# A nanobody against glutaredoxin-2: interface review

A methionine in a helix of mitochondrial glutaredoxin-2 from Brachycera offers its flexible, nonpolar side chain to both CDR1 and CDR2 of the nanobody reviewed here. All structures and binding outcomes are computed predictions, with no experiment behind them.

Target sequence: MGSVVSQLPKASIVDMSSPQAVFVQNTLKQHKVVIFSKSSCPYCSMAKDQFKKLNVPYHVVELDQRNDCSDIQNVLGEMTGARTVPRCFIDGTFIGGGTDVKKMYETGALQKYFN

Starting nanobody: QVQLVETGGGLVQTGGSLRLSCKASGRILLNIIMGWFRQAPGKERDFVAKIQVFLGTTTYADSVKGRFTISRDNASNMVYLLMNNLKPEDTAVYYCAARLNGPNPFDSPSAYDYWGQGTQVTVSS

Predicted complex (target, then binder):
Amino acid sequence: MGSVVSQLPKASIVDMSSPQAVFVQNTLKQHKVVIFSKSSCPYCSMAKDQFKKLNVPYHVVELDQRNDCSDIQNVLGEMTGARTVPRCFIDGTFIGGGTDVKKMYETGALQKYFN
Amino acid sequence: QVQLVETGGGLVQTGGSLRLSCKASGRILLNIIMGWFRQAPGKERDFVAKIQVFLGTTTYADSVKGRFTISRDNASNMVYLLMNNLKPEDTAVYYCAARLNGPNPFDSPSAYDYWGQGTQVTVSS
């Protein structure tokens, strides 16, 4: 039986079994496009507009309408490097915030996910 | 910053098996994608397999489907490539790679931010 405890520092501090980590995981598995959003955020509206222009389904989680907003933002922070909104995902892969998604639309890169 | 170290390469006969390991260390984001690429002499680096660590989703190149299996040990930050029914055309340097955040969704080598040093796999007839 090997020594696991002395091996190394674990970089992750997020509890993968928390209800919020499980919620994020399941949401990403159930929907091709997921936007973690706050309802009055201009950059969140910017991201949504790009998918609207493509006429594709997109799933929105409005964090400011939830009791566990901060806990979900902690999971998203560990996943993406920032707690800010929007956090946009396609096929479970983080693709950026609002300006990133807009730039992807303008360059044609976003459209490639939907052929 | 992520560092990747491959082990497990070597010489094996046609039809044989080998398991490659990739140890990841450093600051590892939950939405990391880890994968394997290979480069045969005189050829470009080709995609072999990937695993989306947080979701567990795997993808394989057509040339290895049914023969190779990518897996991850959640506790140890290890990623494995089990290679069964090896053929001479599988001979290559195998590289572990990691792709962190960003808008680039594709499996070209340019999409991957971190690379291991590579481990040689040689399949003899």

Numbering is sequential along each chain and follows no antibody scheme. The methionine, target M79, meets binder L29, L30, N31 and F54. Binder L55 lies against target Q25, L28 and K29, while CDR3 reaches target F94, M104, K112 and Y113. Each trial makes substitutions in the template, the best binder so far.

## The strand around target T93 and its flanking helices

Trial 1 changes I to T at position 33 in CDR1, where isoleucine only grazes target T93. When this substitution is applied, binding is predicted to weaken. The variant cannot be placed reliably, so contacts offer no explanation, though the larger, nonpolar isoleucine may support the loops around it.

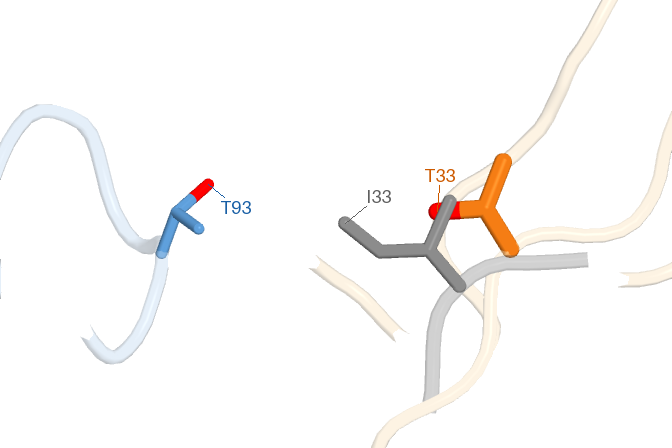
I to T at position 33 beside target T93, with the old side chain gray, the new one orange and target residues blue. Here and below, any dashes link polar atoms that lie close in one sampled model; the discussion ignores those that don't recur across predictions.

Trial 2 changes R to S at position 99 in CDR3, also at the fringe of target T93. After this substitution, predicted affinity is about the same, and the template stays. Serine makes no lasting contact, and binder L30 and N101 lose their packing against target V14 and F94, respectively. The arginine appears to contribute little.

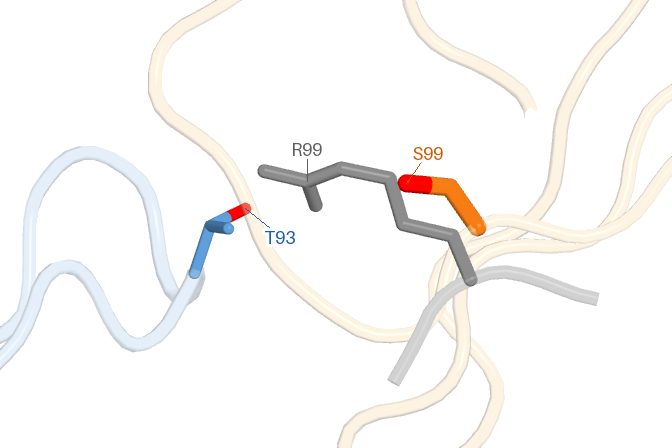
R to S at position 99, with target T93.

Trial 3 changes F to I at position 54 and F to Y at position 106. Binder F54 rests against target M16, V24, Q25 and M79, and binder F106 against target K112. The variant shows poorer predicted binding. No dependable pose emerges, and either the lost ring at 54 or the added hydroxyl at 106 could be responsible.

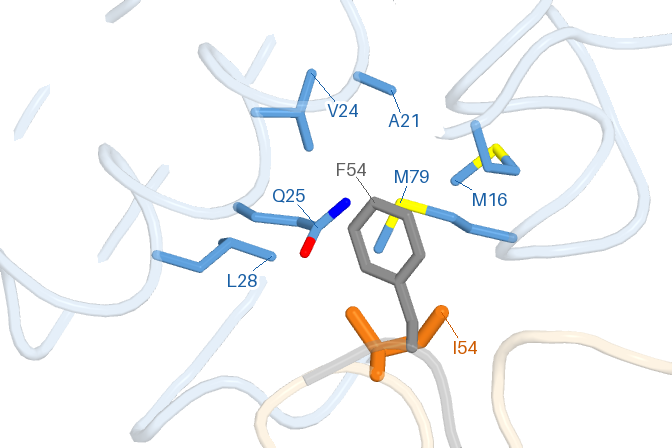
F to I at position 54, with target M16, V24, Q25 and M79.

Trial 4 changes G to T at position 102, where glycine brushes target F94 and I95. The prediction is roughly equal affinity, so the template is kept. The pose shifts: binder N74 reaches target M16 and binder N101 hydrogen-bonds to the backbone of target G92, while CDR3 gives up contacts with target F94, M104 and Y113. These changes may cancel out.

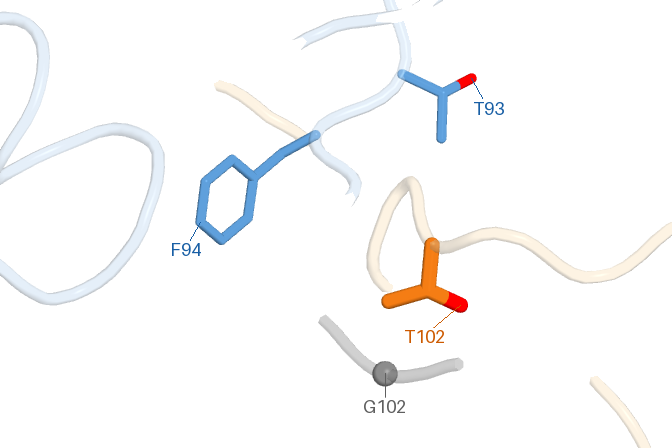
G to T at position 102 near target T93 and F94, with the old binder laid onto the new pose.

Trial 5 changes Q to L at position 52 in CDR2, where glutamine scarcely reaches target G92. With this substitution, modelled binding strengthens, and the variant becomes the template. Leucine settles against target G92. Glycine leaves its backbone accessible, and a nonpolar side chain can probably cover it without the cost of burying an amide.

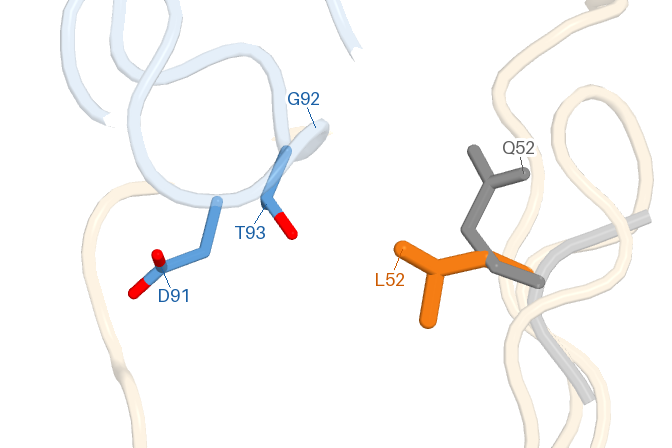
Q to L at position 52, with target D91, G92 and T93.

## The helices bearing target M79 and L28

Trial 6 changes L to K at position 29, where leucine lies against target M79 and T80. After the substitution, predicted affinity is lower. The pose is uncertain, but a charged amine is plausibly a poor match for this largely nonpolar surface.

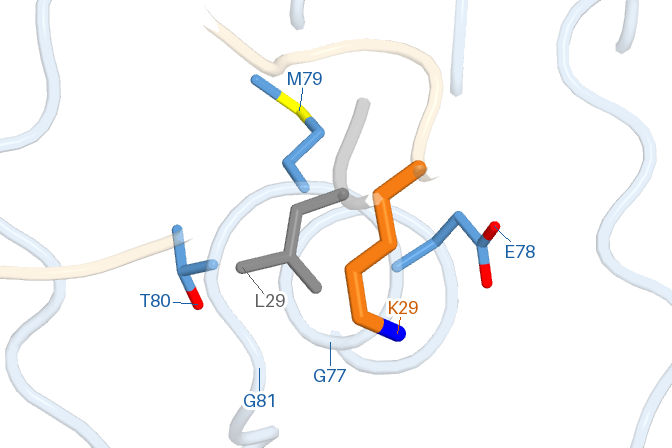
L to K at position 29, with target E78, M79, T80 and G81.

Trial 7 changes L to N at position 30 and L to E at position 55. Binder L30 contacts target V14, E78 and M79, with a backbone hydrogen bond to E78, while binder L55 contacts target Q25, L28, K29 and G92. The variant shows far poorer predicted binding and has no trustworthy pose. Polar replacements probably sacrifice hydrophobic packing, though their separate costs are unknown.

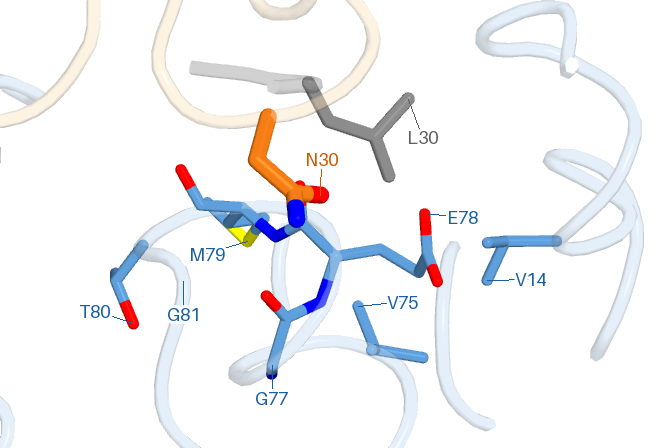
L to N at position 30 near target V14, E78 and M79, with the variant laid onto the earlier pose.

## The CDR3 periphery and the methionine patch

Trial 8 changes S to E at position 108, a CDR3 residue with no stable target contact. The result is a predicted affinity gain, and E108 joins L52 in the template. Glutamate also stays clear of the target. Elsewhere, binder L29 gains packing with target G81, and binder G102 loses a backbone hydrogen bond to target F94. These contacts do not clearly explain the gain.

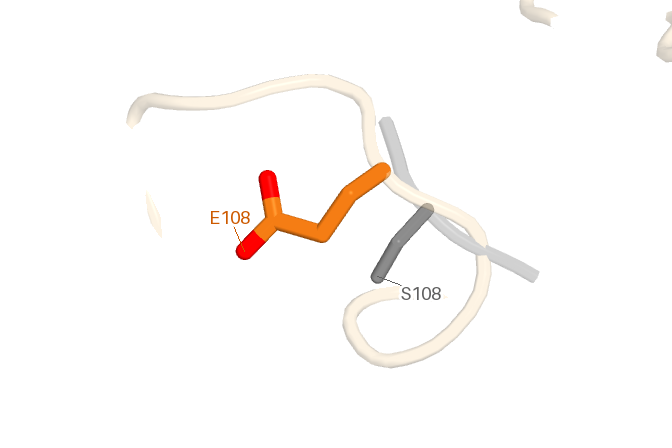
S to E at position 108, with no target residue close enough to draw.

Trial 9 changes F to I at position 54, this time alone. The phenylalanine sits against target M16, Q25 and M79, and its backbone hydrogen-bonds to Q25. When isoleucine replaces it, binding is expected to weaken sharply. No reliable pose remains, suggesting that a smaller, branched side chain cannot span the methionines as the flat ring does.

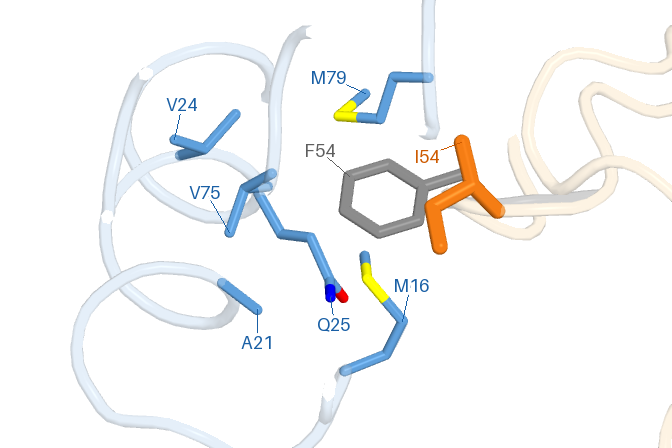
F to I at position 54, with target M16, Q25, V75 and M79.

## The contacts near target T80, G92 and F94

Trial 10 changes L to F at position 29 and N to I at position 101. Binder L29 now touches target T80 and G81, and binder N101 touches target F94. After these substitutions, predicted affinity is far lower. The complex cannot be modelled with confidence; crowding at 29 and loss of a polar group at 101 are both possible causes.

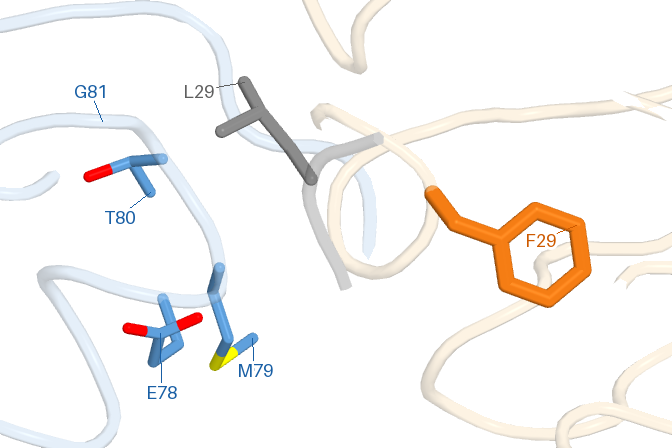
L to F at position 29 near target M79, T80 and G81, with the variant laid onto the earlier pose.

Trial 11 changes G to Q at position 102, which lightly touches target F94 and I95. The variant shows much poorer predicted binding. Glutamine only skims target T93 and F94, while binder L29 loses target G81 and binder N31 loses its hydrogen bond to target G92. Since threonine is tolerated on an earlier template, a strict need for glycine seems unlikely.

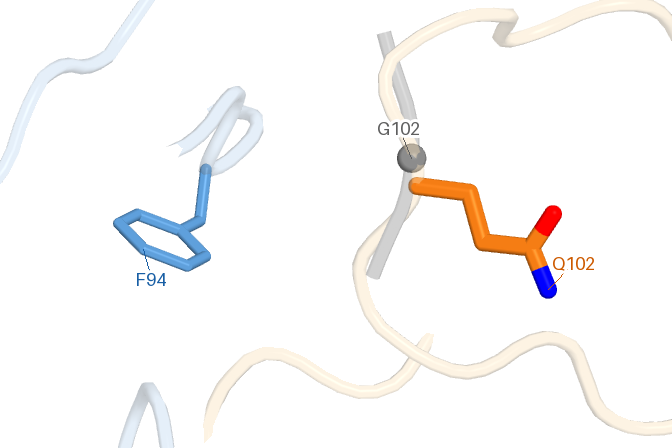
G to Q at position 102, with target F94.

Trial 12 changes N to V at position 31. The asparagine packs against target M79, shares a backbone hydrogen bond with it, and also bonds to the backbone of target G92. A large affinity loss is predicted, and the pose is unresolved. Valine cannot form side-chain hydrogen bonds, and its branching near the backbone may distort CDR1.

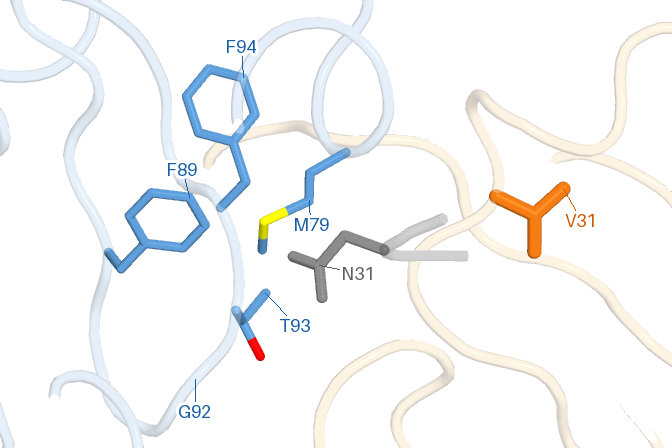
N to V at position 31 near target M79 and G92, with the variant laid onto the earlier pose.

Trial 13 changes L to V at position 55, where leucine spans target Q25, L28, K29 and G92. With this substitution, binding is predicted to weaken greatly. Valine retains only target L28 and K29, and CDR1 loses contacts with target T80, G81 and G92. Both side chains are nonpolar, so leucine's reach is probably what matters.

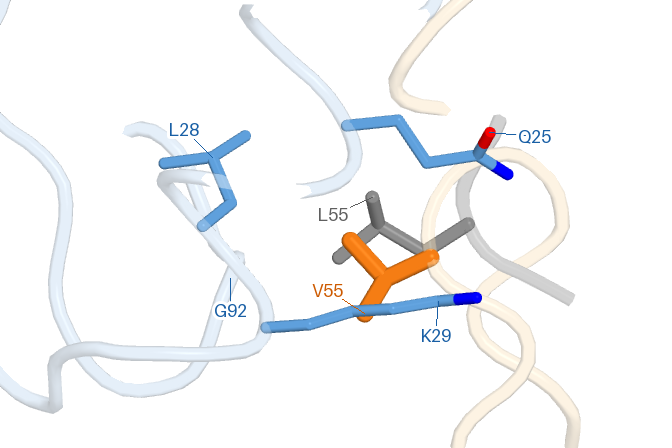
L to V at position 55, with target Q25, L28, K29 and G92.

## CDR3, the target strand and the C-terminal helix

Trial 14 changes L to Q at position 100 and G to Q at position 102. Binder L100 has no persistent target contact, and binder G102 grazes target F94 and I95. After both substitutions, predicted affinity is far higher, and both enter the template.

Neither glutamine holds a contact with the target. Binder L52 gains target T93, binder P105 gains target K112, and the backbone hydrogen bond to target Y113 passes from binder P103 to N104. The CDR1 contacts lost in trial 11 disappear here too, so their loss alone cannot explain that result. Position 100 is the only difference between the two variants and may let CDR3 settle differently, but Q100 is untested without Q102.

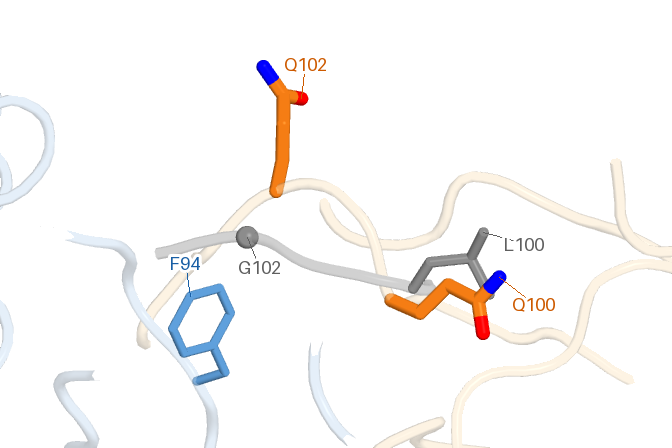
L to Q at position 100 and G to Q at position 102, with target F94.

Trial 15 changes L to R at position 52 and N to L at position 104. Binder L52 covers target G92 and T93, and the backbone of binder N104 bonds to target Y113. The variant shows far poorer predicted binding. Arginine hydrogen-bonds to target T93 and the backbone of target D91, while binder L104 hardly reaches target Y113. Binder I33 loses target T93, and binder P105 and F106 lose target K112. The new bonds apparently fail to offset the lost packing, though neither substitution is isolated.

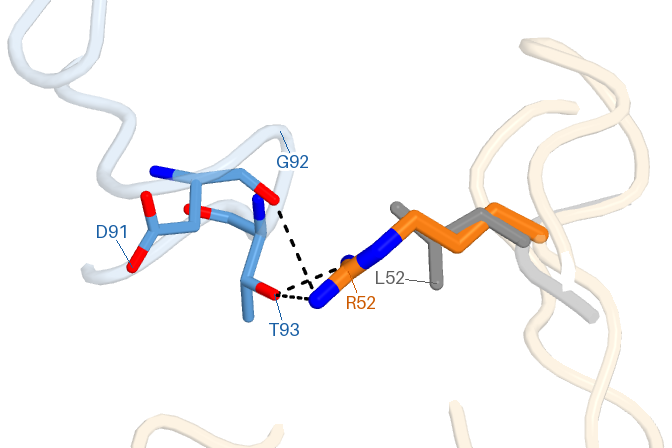
L to R at position 52, with target D91, G92 and T93.

## CDR1 along target E78 to T80

Trial 16 changes L to P at position 29 and N to L at position 31, which contact target T80 and M79, respectively. The prediction is a large affinity loss. Binder L31 still meets target M79, but proline makes no steady contact, and binder L30 and L55 lose their backbone hydrogen bonds to target E78 and K29. Either substitution could be reshaping CDR1.

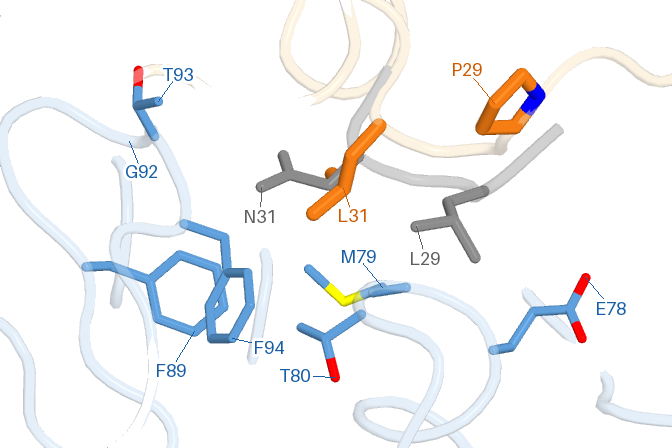
L to P at position 29 and N to L at position 31, with target E78, M79, T80 and G92.

## The whole interface

The best design is the trial 14 variant, carrying L52, Q100, Q102 and E108. Its interface is modelled with confidence, and its predicted binding is far better than that of the starting nanobody.

Final nanobody: QVQLVETGGGLVQTGGSLRLSCKASGRILLNIIMGWFRQAPGKERDFVAKILVFLGTTTYADSVKGRFTISRDNASNMVYLLMNNLKPEDTAVYYCAARQNQPNPFDEPSAYDYWGQGTQVTVSS

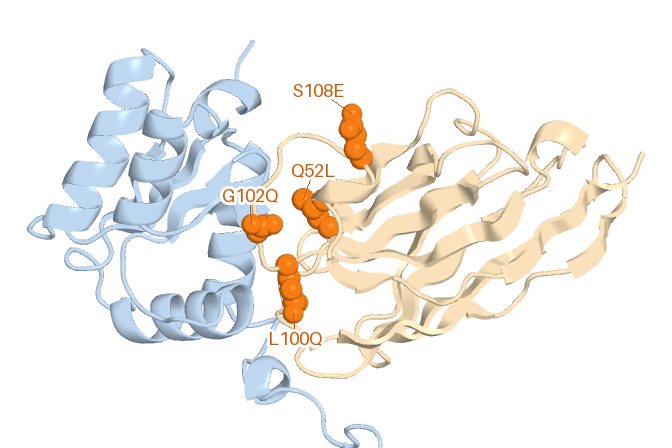
The final complex, with the target pale blue, the binder pale orange and side chains that differ from the start as orange spheres.

The predictions favor well-fitted nonpolar packing from CDR2: phenylalanine at 54 across target M16 and M79, leucine at 55 along target Q25, L28 and K29, and leucine at 52 over target G92 and T93. In CDR1 they favor keeping L29, the small polar N31 and I33, along with L30 and its backbone bond to target E78, although position 30 is tested only in a pair.

In CDR3, binder P103 through F106 carry the contacts with target I95, M104, K112 and Y113. Polar residues outside those contacts, E108 and the Q100 and Q102 pair, improve predicted binding, probably indirectly. The predictions argue against shrinking the side chains at 33, 54 or 55, placing lysine at 29 or valine at 31, using Q102 without Q100, and accepting new hydrogen bonds at the expense of established packing.